Changing a nanobody against elongation factor 1-beta

The target is elongation factor 1-beta from a Thermoproteota archaeon: MIGMARVLSLYRILVPPEVDLDAVKGAIPSALSEIGVQILEIEEAPLAFGVTAIRILLSAPEEEGVTDRIGEALSSIEGVSSVELERESRQG

The starting binder is a nanobody, numbered sequentially rather than by an antibody scheme: DVQLVESGGGLVQPGGSLRLSCAASESIANLGPMAWYRQGPGEQRELVAVIARSGRTDYADSVKGRFTISRDNAKNMVYLLMSNLRPEDTAVYYCNRFQEEPWGQGTQVTVSS

Here is the predicted structure of the unmutated complex.
């Protein structure tokens, strides 16, 4: 359909060692529920000193500001210390 | 740097099929999501299909039901099976680590009667 482009984006969030990682992972779908995202993958990778990165591969409608809205939603999850949009790609 | 080499393109008639291959210089099991992009004449490069490390896939609406992305971690290969090809699928197709430099040379697919 014309105008049905989507944005694929890869976010990285950091979770400090004292934070319940499973609680953060479990909160991601509900934090994003109103943005119309499709979550393709959530993966964790240990970084250093007990900090864990969670990488989230998302598909969302291509709308102005959608990646900012996703970043804000992820930042609002209790325990998340940082959010970074690593990569994005328009899916036509 | 990971090198990705695309192959399998060619000239095919409408309704035909092709299987594109992407050979990686490193283990793709460690590379995360892998994707196929295409760039038609005078167009910007666009994402066609993505396959997550887990095997979950997503496709552009224009190719859903006709294209299948897959990965073979043991052979360090990513594939794009294209069926029921149309003239608008004509493009250079690129394999990539989801929008990451550098890009390969790509493989030309031309769908024409």
């Amino acid at each position: 359909m014309i105008g049905m482009a989507r944005v694929l984006s890869l976010y990285r969030i950091l979770v400090p060692p004292e934070v319940d990682l499973d609680a953060v992972k479990g909160a991601i779908p509900s934090a994003l529920s109103e943005i119309g995202v499709q979550i393709l993958e959530i993966e964790e990778a240990p970084l250093a000193f007990g900090v864990t990165a969670i990488r989230i591969l998302l598909s969302a409608p291509e709308e102005e500001g959608v990646t900012d809205r996703i970043g804000e939603a992820l930042s609002s999850i209790e325990g998340v210390s940082s959010v970074e949009l690593e990569r994005e790609s328009r899916q036509g | 740097d990971v090198q990705l080499v695309e192959s399998g393109g060619g000239l095919v008639q409408p309704g035909g099929s092709l299987r594109l291959s992407c050979a990686a210089s490193e283990s793709i099991a460690n590379l995360g999501p892998m994707a196929w992009y295409r760039q038609g004449p005078g167009e910007q490069r666009e994402l066609v299909a993505v396959i997550a490390r887990s095997g979950r896939t997503d496709y552009a609406d224009s190719v859903k039901g006709r294209f299948t992305i897959s990965r073979d971690n043991a052979k360090n290969m990513v594939y794009l099976l294209m069926s029921n090809l149309r003239p608008e699928d004509t493009a250079v197709y690129y394999c990539n680590r989801f929008q990451e430099e550098p890009w390969g040379q790509g493989t030309q697919v031309t769908v024409s009667s």

Every structure and outcome here is a computer prediction, and none is a laboratory measurement.

What happens on changing the binder's proline 33 to valine? This CDR1 residue rests against the target's Leu57. Result: the mutant underperforms in silico, and the starting design remains the baseline. The mutant cannot be placed reliably on the target, so its contacts are unknown. Proline's rigid ring may help shape the loop.

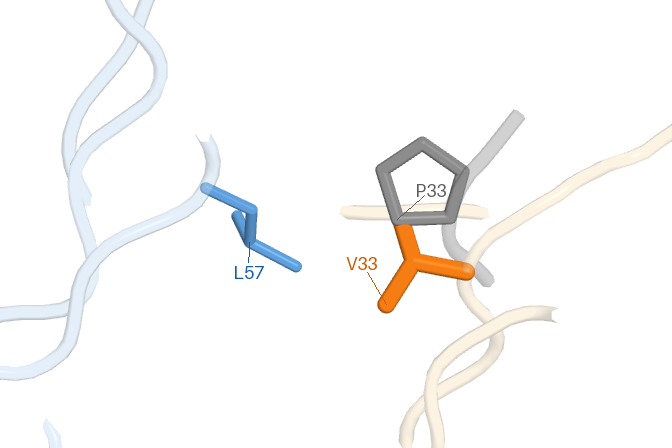
Proline 33 to valine near the target's Leu57, with the old side chain gray, the new one orange and the target blue. The close-ups each come from a single predicted structure, whose polar contacts are dashed; the text follows the consensus of the predictions, so the two can differ.

What about phenylalanine 98 to glutamine, in CDR3? The ring lies across the target's Leu8, Ser9, Leu10, Leu57, Arg87 and Ser89. Result: a predicted loss, with no dependable model of the complex. A flexible, polar amide is probably a poor substitute for a flat hydrophobic ring among these leucines.

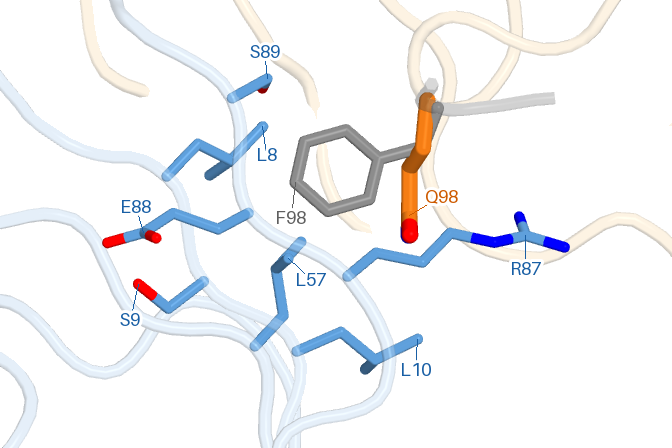
Phenylalanine 98 to glutamine, with the target's Leu8, Leu10, Leu57 and Arg87.

How does the binder fare with arginine 53 to isoleucine plus arginine 97 to lysine? Arg53 forms a salt bridge with the target's Glu43 and a backbone hydrogen bond to Glu41, while Arg97 sits near the target's similarly charged Arg87. Result: the predicted effect is negative, and the binder's position becomes uncertain. Removing the salt bridge is a plausible cause, but the two changes cannot be separated.

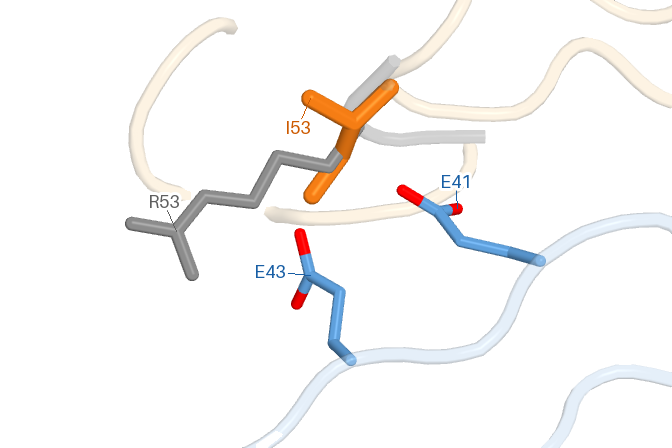
Arginine 53 to isoleucine, beside the target's Glu41 and Glu43.

What does phenylalanine 98 to tyrosine do? It adds a hydroxyl to the ring covering the target's Leu8, Leu10 and Leu57. Result: this mutant underperforms in silico and finds no convincing placement. The leucine patch may offer the hydroxyl neither room nor a hydrogen bond partner.

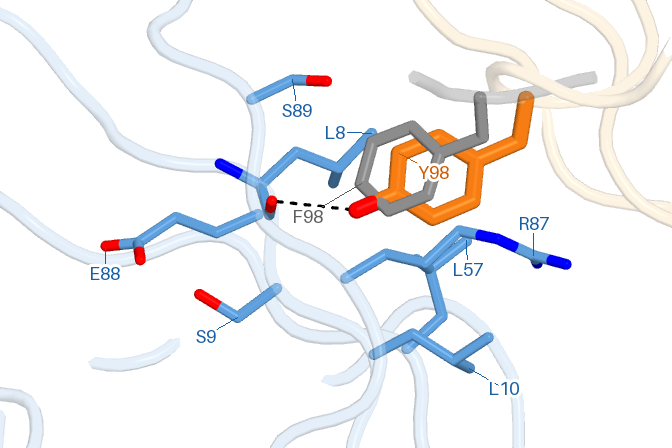
Phenylalanine 98 to tyrosine, among the target's Leu8, Leu10, Leu57 and Ser89.

What if arginine 53 to tyrosine accompanies phenylalanine 98 to tyrosine? In the baseline, Arg53 pairs with the target's Glu43 and Phe98 covers the leucine patch. Result: a predicted loss, without a trustworthy structure. Tyr98 is already unfavorable alone, so this shows only that Tyr53 does not rescue it.

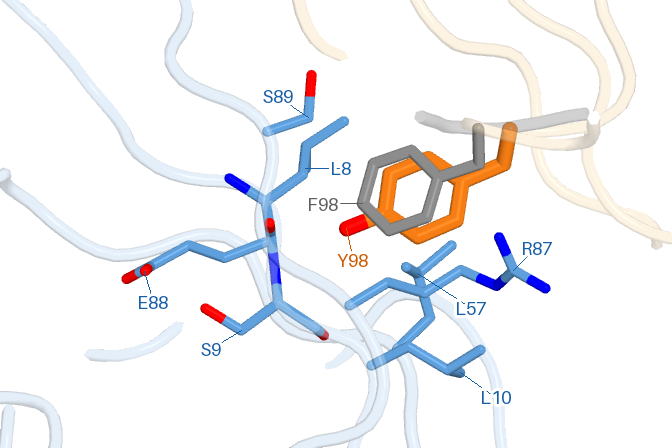
Phenylalanine 98 to tyrosine, with the target's Leu8, Leu10, Leu57 and Arg87.

What comes of changing arginine 56 to leucine? This CDR2 residue leans on the target's Leu40. Result: the predicted effect is negative, and no clear binding arrangement emerges. Leucine would seem a natural neighbor for another leucine, and the contacts do not explain the loss.

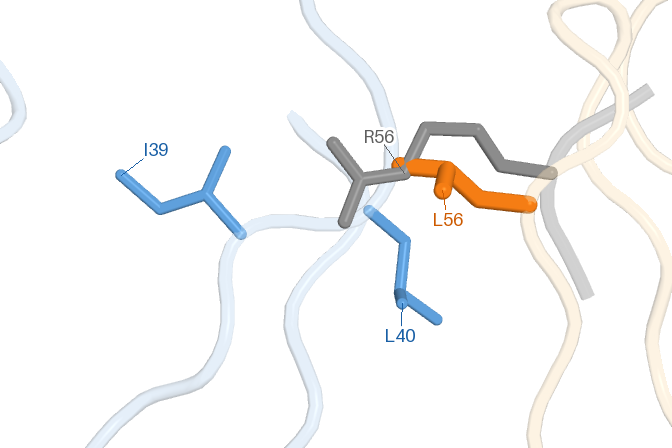
Arginine 56 to leucine, near the target's Ile39 and Leu40.

How does alanine 52 to histidine fare? The alanine's methyl group, in CDR2, sits against the target's Glu41. Result: the mutant underperforms in silico, and its contacts cannot be read with confidence. An imidazole ring may be too bulky for this spot.

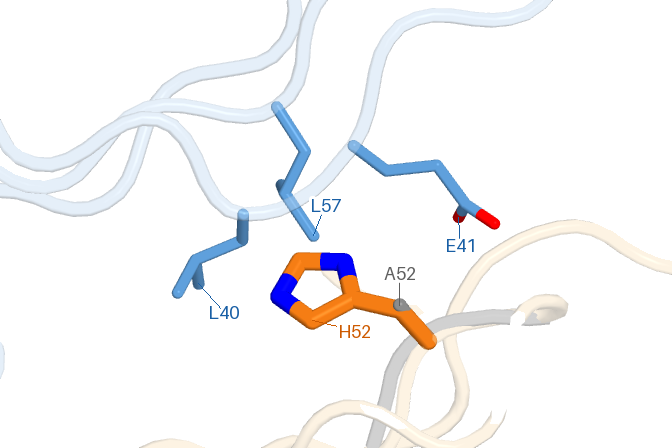
Alanine 52 to histidine, overlaid on the baseline's pose, with the target's Leu40, Glu41 and Leu57.

What about phenylalanine 98 to tryptophan together with glutamate 100 to phenylalanine? Phe98 occupies the target's leucine patch, and Glu100 forms a salt bridge with the target's Arg87. Result: a predicted loss, with the complex left unresolved. Tryptophan may be too large, and Phe100 has no charge to offer the arginine. Either or both could be responsible.

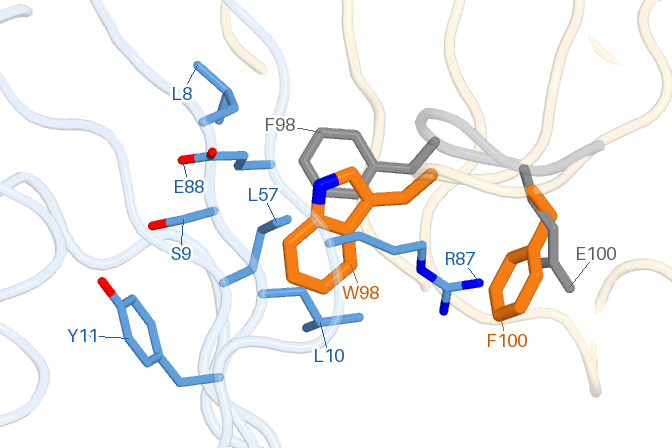
Phenylalanine 98 to tryptophan and glutamate 100 to phenylalanine, overlaid on the baseline's pose, with the target's Leu8, Leu10, Leu57 and Arg87.

What does alanine 52 to threonine do? It replaces the methyl group that touches the target's Glu41. Result: a large predicted gain, and this mutant becomes the baseline. Thr52 still touches Glu41 and now hydrogen bonds to it. Elsewhere, the binder's Glu46 and Leu47 reach the target's Gly92, and Arg56 bonds to the backbone of the target's Leu40. Hydrogen bonds from Arg53 to the target's Glu41 and from Asp58 to its Ser59 disappear. Threonine probably suits the site because it offers the carboxylate a hydroxyl without histidine's bulk.

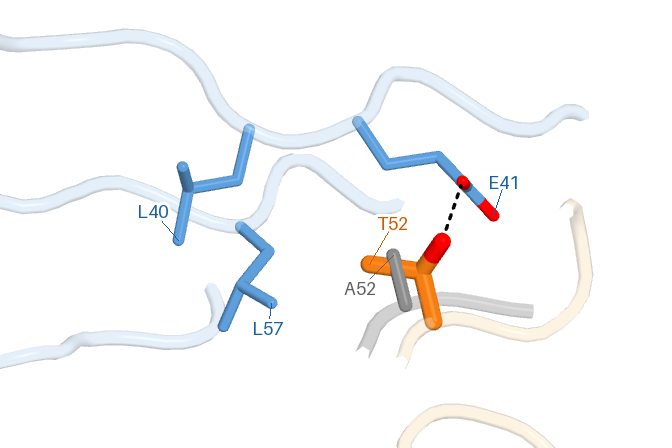
Alanine 52 to threonine, with the target's Leu40, Glu41 and Leu57.

What happens with glutamate 100 to aspartate? Glu100 lies against the target's Arg87 and forms a salt bridge with it. Result: the mutant underperforms the new baseline in silico. Asp100 keeps both interactions, but the binder's Arg97 now sits close to the positive Arg87, and contacts with the target's Gln91 and Gly92 are lost, although Arg53 regains its bond to the target's Glu41. The shorter side chain may keep its salt bridge at the cost of shifting the binder.

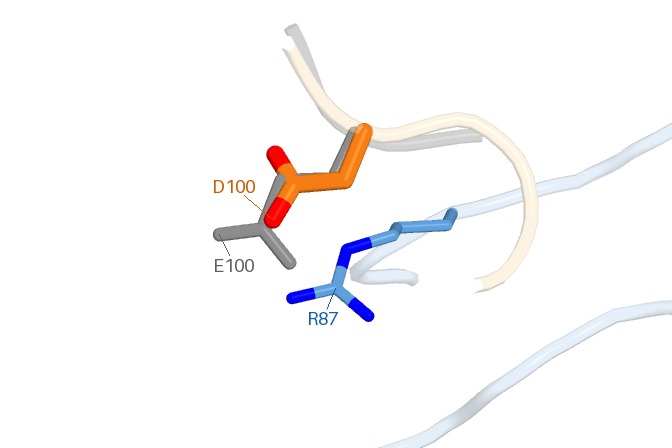
Glutamate 100 to aspartate, beside the target's Arg87.

How do glycine 32 to threonine and tyrosine 59 to lysine fare together? Gly32 has no consistent contact with the target, and Tyr59 only grazes its Gln91. Result: the predicted effect is positive, and both changes join the baseline. Thr32 nestles against the target's Glu41, hydrogen bonds to it and makes a backbone hydrogen bond to the target's Arg55, while Lys59 remains peripheral. The binder's Arg53 recovers its bond to Glu41, though contacts with the target's Arg90 and Gly92 drop away. The new bonds point to Thr32 as the likelier contributor, but neither change is tested alone.

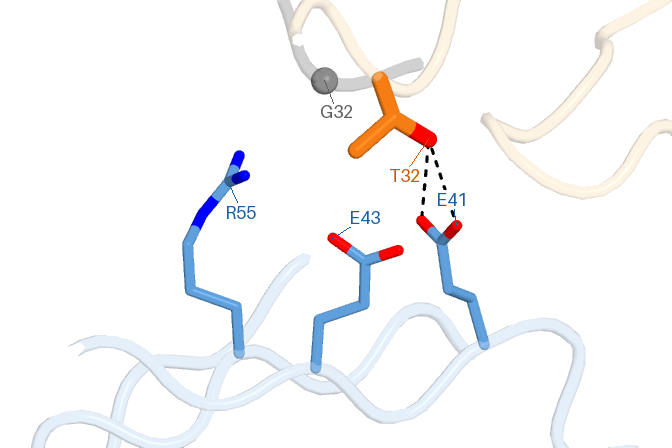
Glycine 32 to threonine, with the target's Glu41, Glu43 and Arg55.

What about arginine 56 to valine with glutamine 99 to glycine? Arg56 rests on the target's Leu40, and Gln99 brushes its Arg87, Glu88 and Ser89. Result: the pair outperforms the baseline in silico and is carried forward. Val56 makes only faint contact with Leu40, as does Gly99 with Arg87. Farther away, the binder's Glu46 gains a salt bridge to the target's Arg90, and Leu47 pairs its backbone with the target's Arg90 and Gly92. Smaller side chains may let the binder settle differently. Since leucine at 56 was unfavorable, simply removing the arginine is unlikely to explain the gain, and the credit cannot be divided.

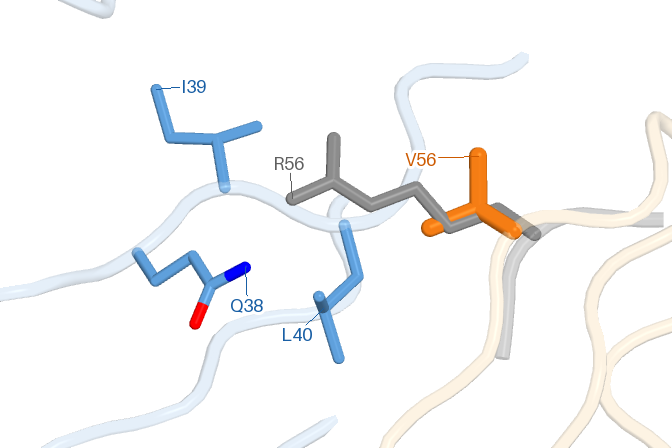
Arginine 56 to valine, near the target's Gln38, Ile39 and Leu40.

What follows from serine 54 to proline plus phenylalanine 98 to tyrosine? Ser54 lightly touches the target's Glu41, while Phe98 covers the leucine patch and makes a backbone hydrogen bond to the target's Arg87. Result: a large predicted loss, with no credible placement on the target. Tyr98 was unfavorable before, and proline may add to the damage by restricting the CDR2 backbone, though its share is unknown.

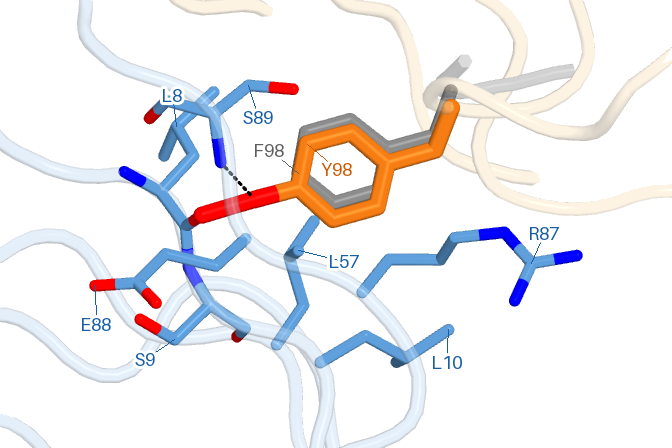
Phenylalanine 98 to tyrosine, near the target's Leu8, Leu10, Leu57 and Arg87.

What does aspartate 58 to threonine do? Asp58, in CDR2, lies against the target's Leu40. Result: a predicted gain, and Thr58 enters the baseline. It keeps the Leu40 contact and hydrogen bonds to the target's Gln91. The binder's Asp61 takes over from Leu47 in bonding to the target's Gly92, Glu100 settles against the target's Arg87, and the salt bridge and backbone bond to its Arg90 are lost. Threonine plausibly fits this mixed site because it is uncharged beside a leucine yet can still bond to a glutamine.

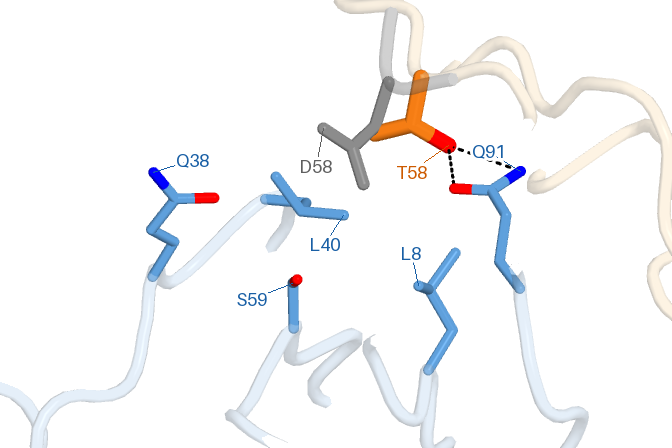
Aspartate 58 to threonine, with the target's Leu8, Leu40, Ser59 and Gln91.

How does the binder respond to threonine 32 to aspartate with glutamate 100 to leucine? Thr32 hydrogen bonds to the target's Glu41 and touches its Glu43, and Glu100 rests on its Arg87. Result: the predicted effect is negative. Asp32 forms salt bridges with the target's Arg55 and Arg87, and Leu100 stays against Arg87. The binder's Thr52 and Ser54 gain bonds to Glu41, and its Arg97 is no longer near the target's arginines. These contacts look favorable and do not readily explain the loss. Giving up Thr32's contacts or Glu100's charge may cost more than the new bridges return.

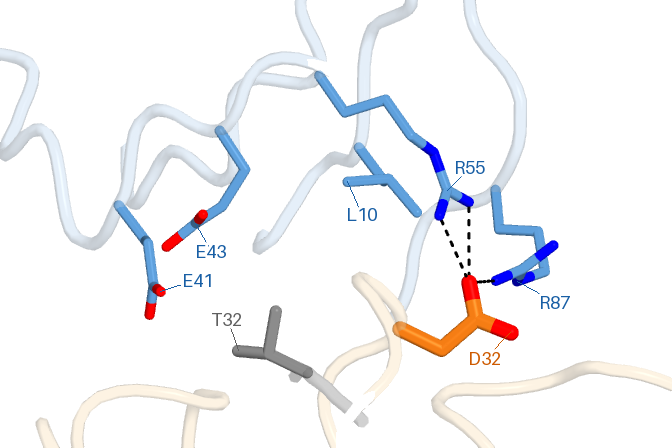
Threonine 32 to aspartate, with the target's Glu41, Glu43, Arg55 and Arg87.

What about phenylalanine 98 to leucine? The ring spans the target's Leu8 to Leu10, Leu57, and Arg87 to Ser89. Result: the mutant underperforms in silico. Leu98 reaches only Leu8 and Ser89, and the backbone hydrogen bond to Arg87 is gone. Being hydrophobic is apparently not enough, as the smaller side chain leaves much of the patch untouched.

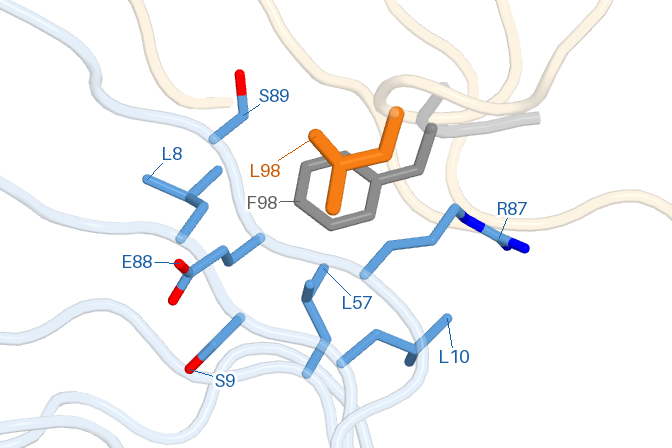
Phenylalanine 98 to leucine, with the target's Leu8, Leu10, Leu57, Arg87 and Ser89.

The best design carries Thr32, Thr52, Val56, Thr58, Lys59 and Gly99. It far outperforms the starting nanobody in silico, and its interface is predicted with confidence.

Its sequence is: DVQLVESGGGLVQPGGSLRLSCAASESIANLTPMAWYRQGPGEQRELVAVITRSGVTTKADSVKGRFTISRDNAKNMVYLLMSNLRPEDTAVYYCNRFGEEPWGQGTQVTVSS

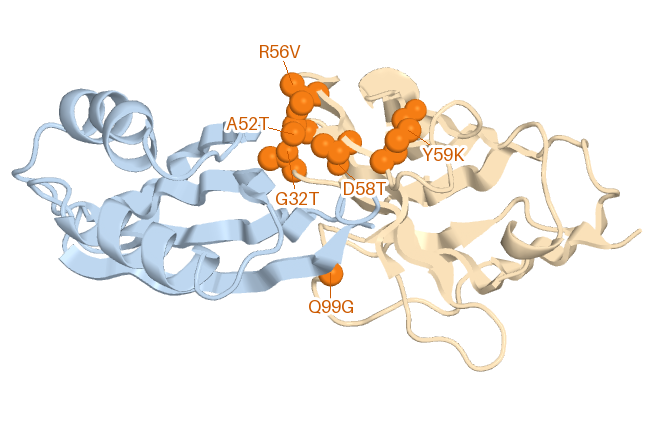
The whole final complex, with the target pale blue, the binder pale orange and side chains that differ from the start as orange spheres.

Against this target, the predictions favor phenylalanine at binder position 98, spread over the strands bearing Leu8, Leu10 and Leu57. Glutamine, tyrosine and leucine each do worse there, as does a pair of changes that includes tryptophan. The binder's Pro33, preferred over valine, and Val50 cover more of the same patch.

Around the target's Leu40 and Glu41, the predictions favor small, uncharged side chains that can hydrogen bond. Threonine helps on its own at binder positions 52 and 58, and as part of a pair at 32. In the final model, Thr32 holds the hydrogen bond to Glu41, Thr52 fits against Leu40 and Glu41, and Thr58 bonds to the target's Gln91. Arg53 seems worth keeping for its salt bridge to the target's Glu43, and glutamate is preferred over aspartate at 100, beside the target's Arg87. The framework contributes too, with Tyr37, Leu47 and Asp61 meeting the target's Ser89, Gln91 and Gly92.

The predictions argue against replacing Phe98 or Pro33, putting a bulky ring at 52, and assuming that extra salt bridges make a better design.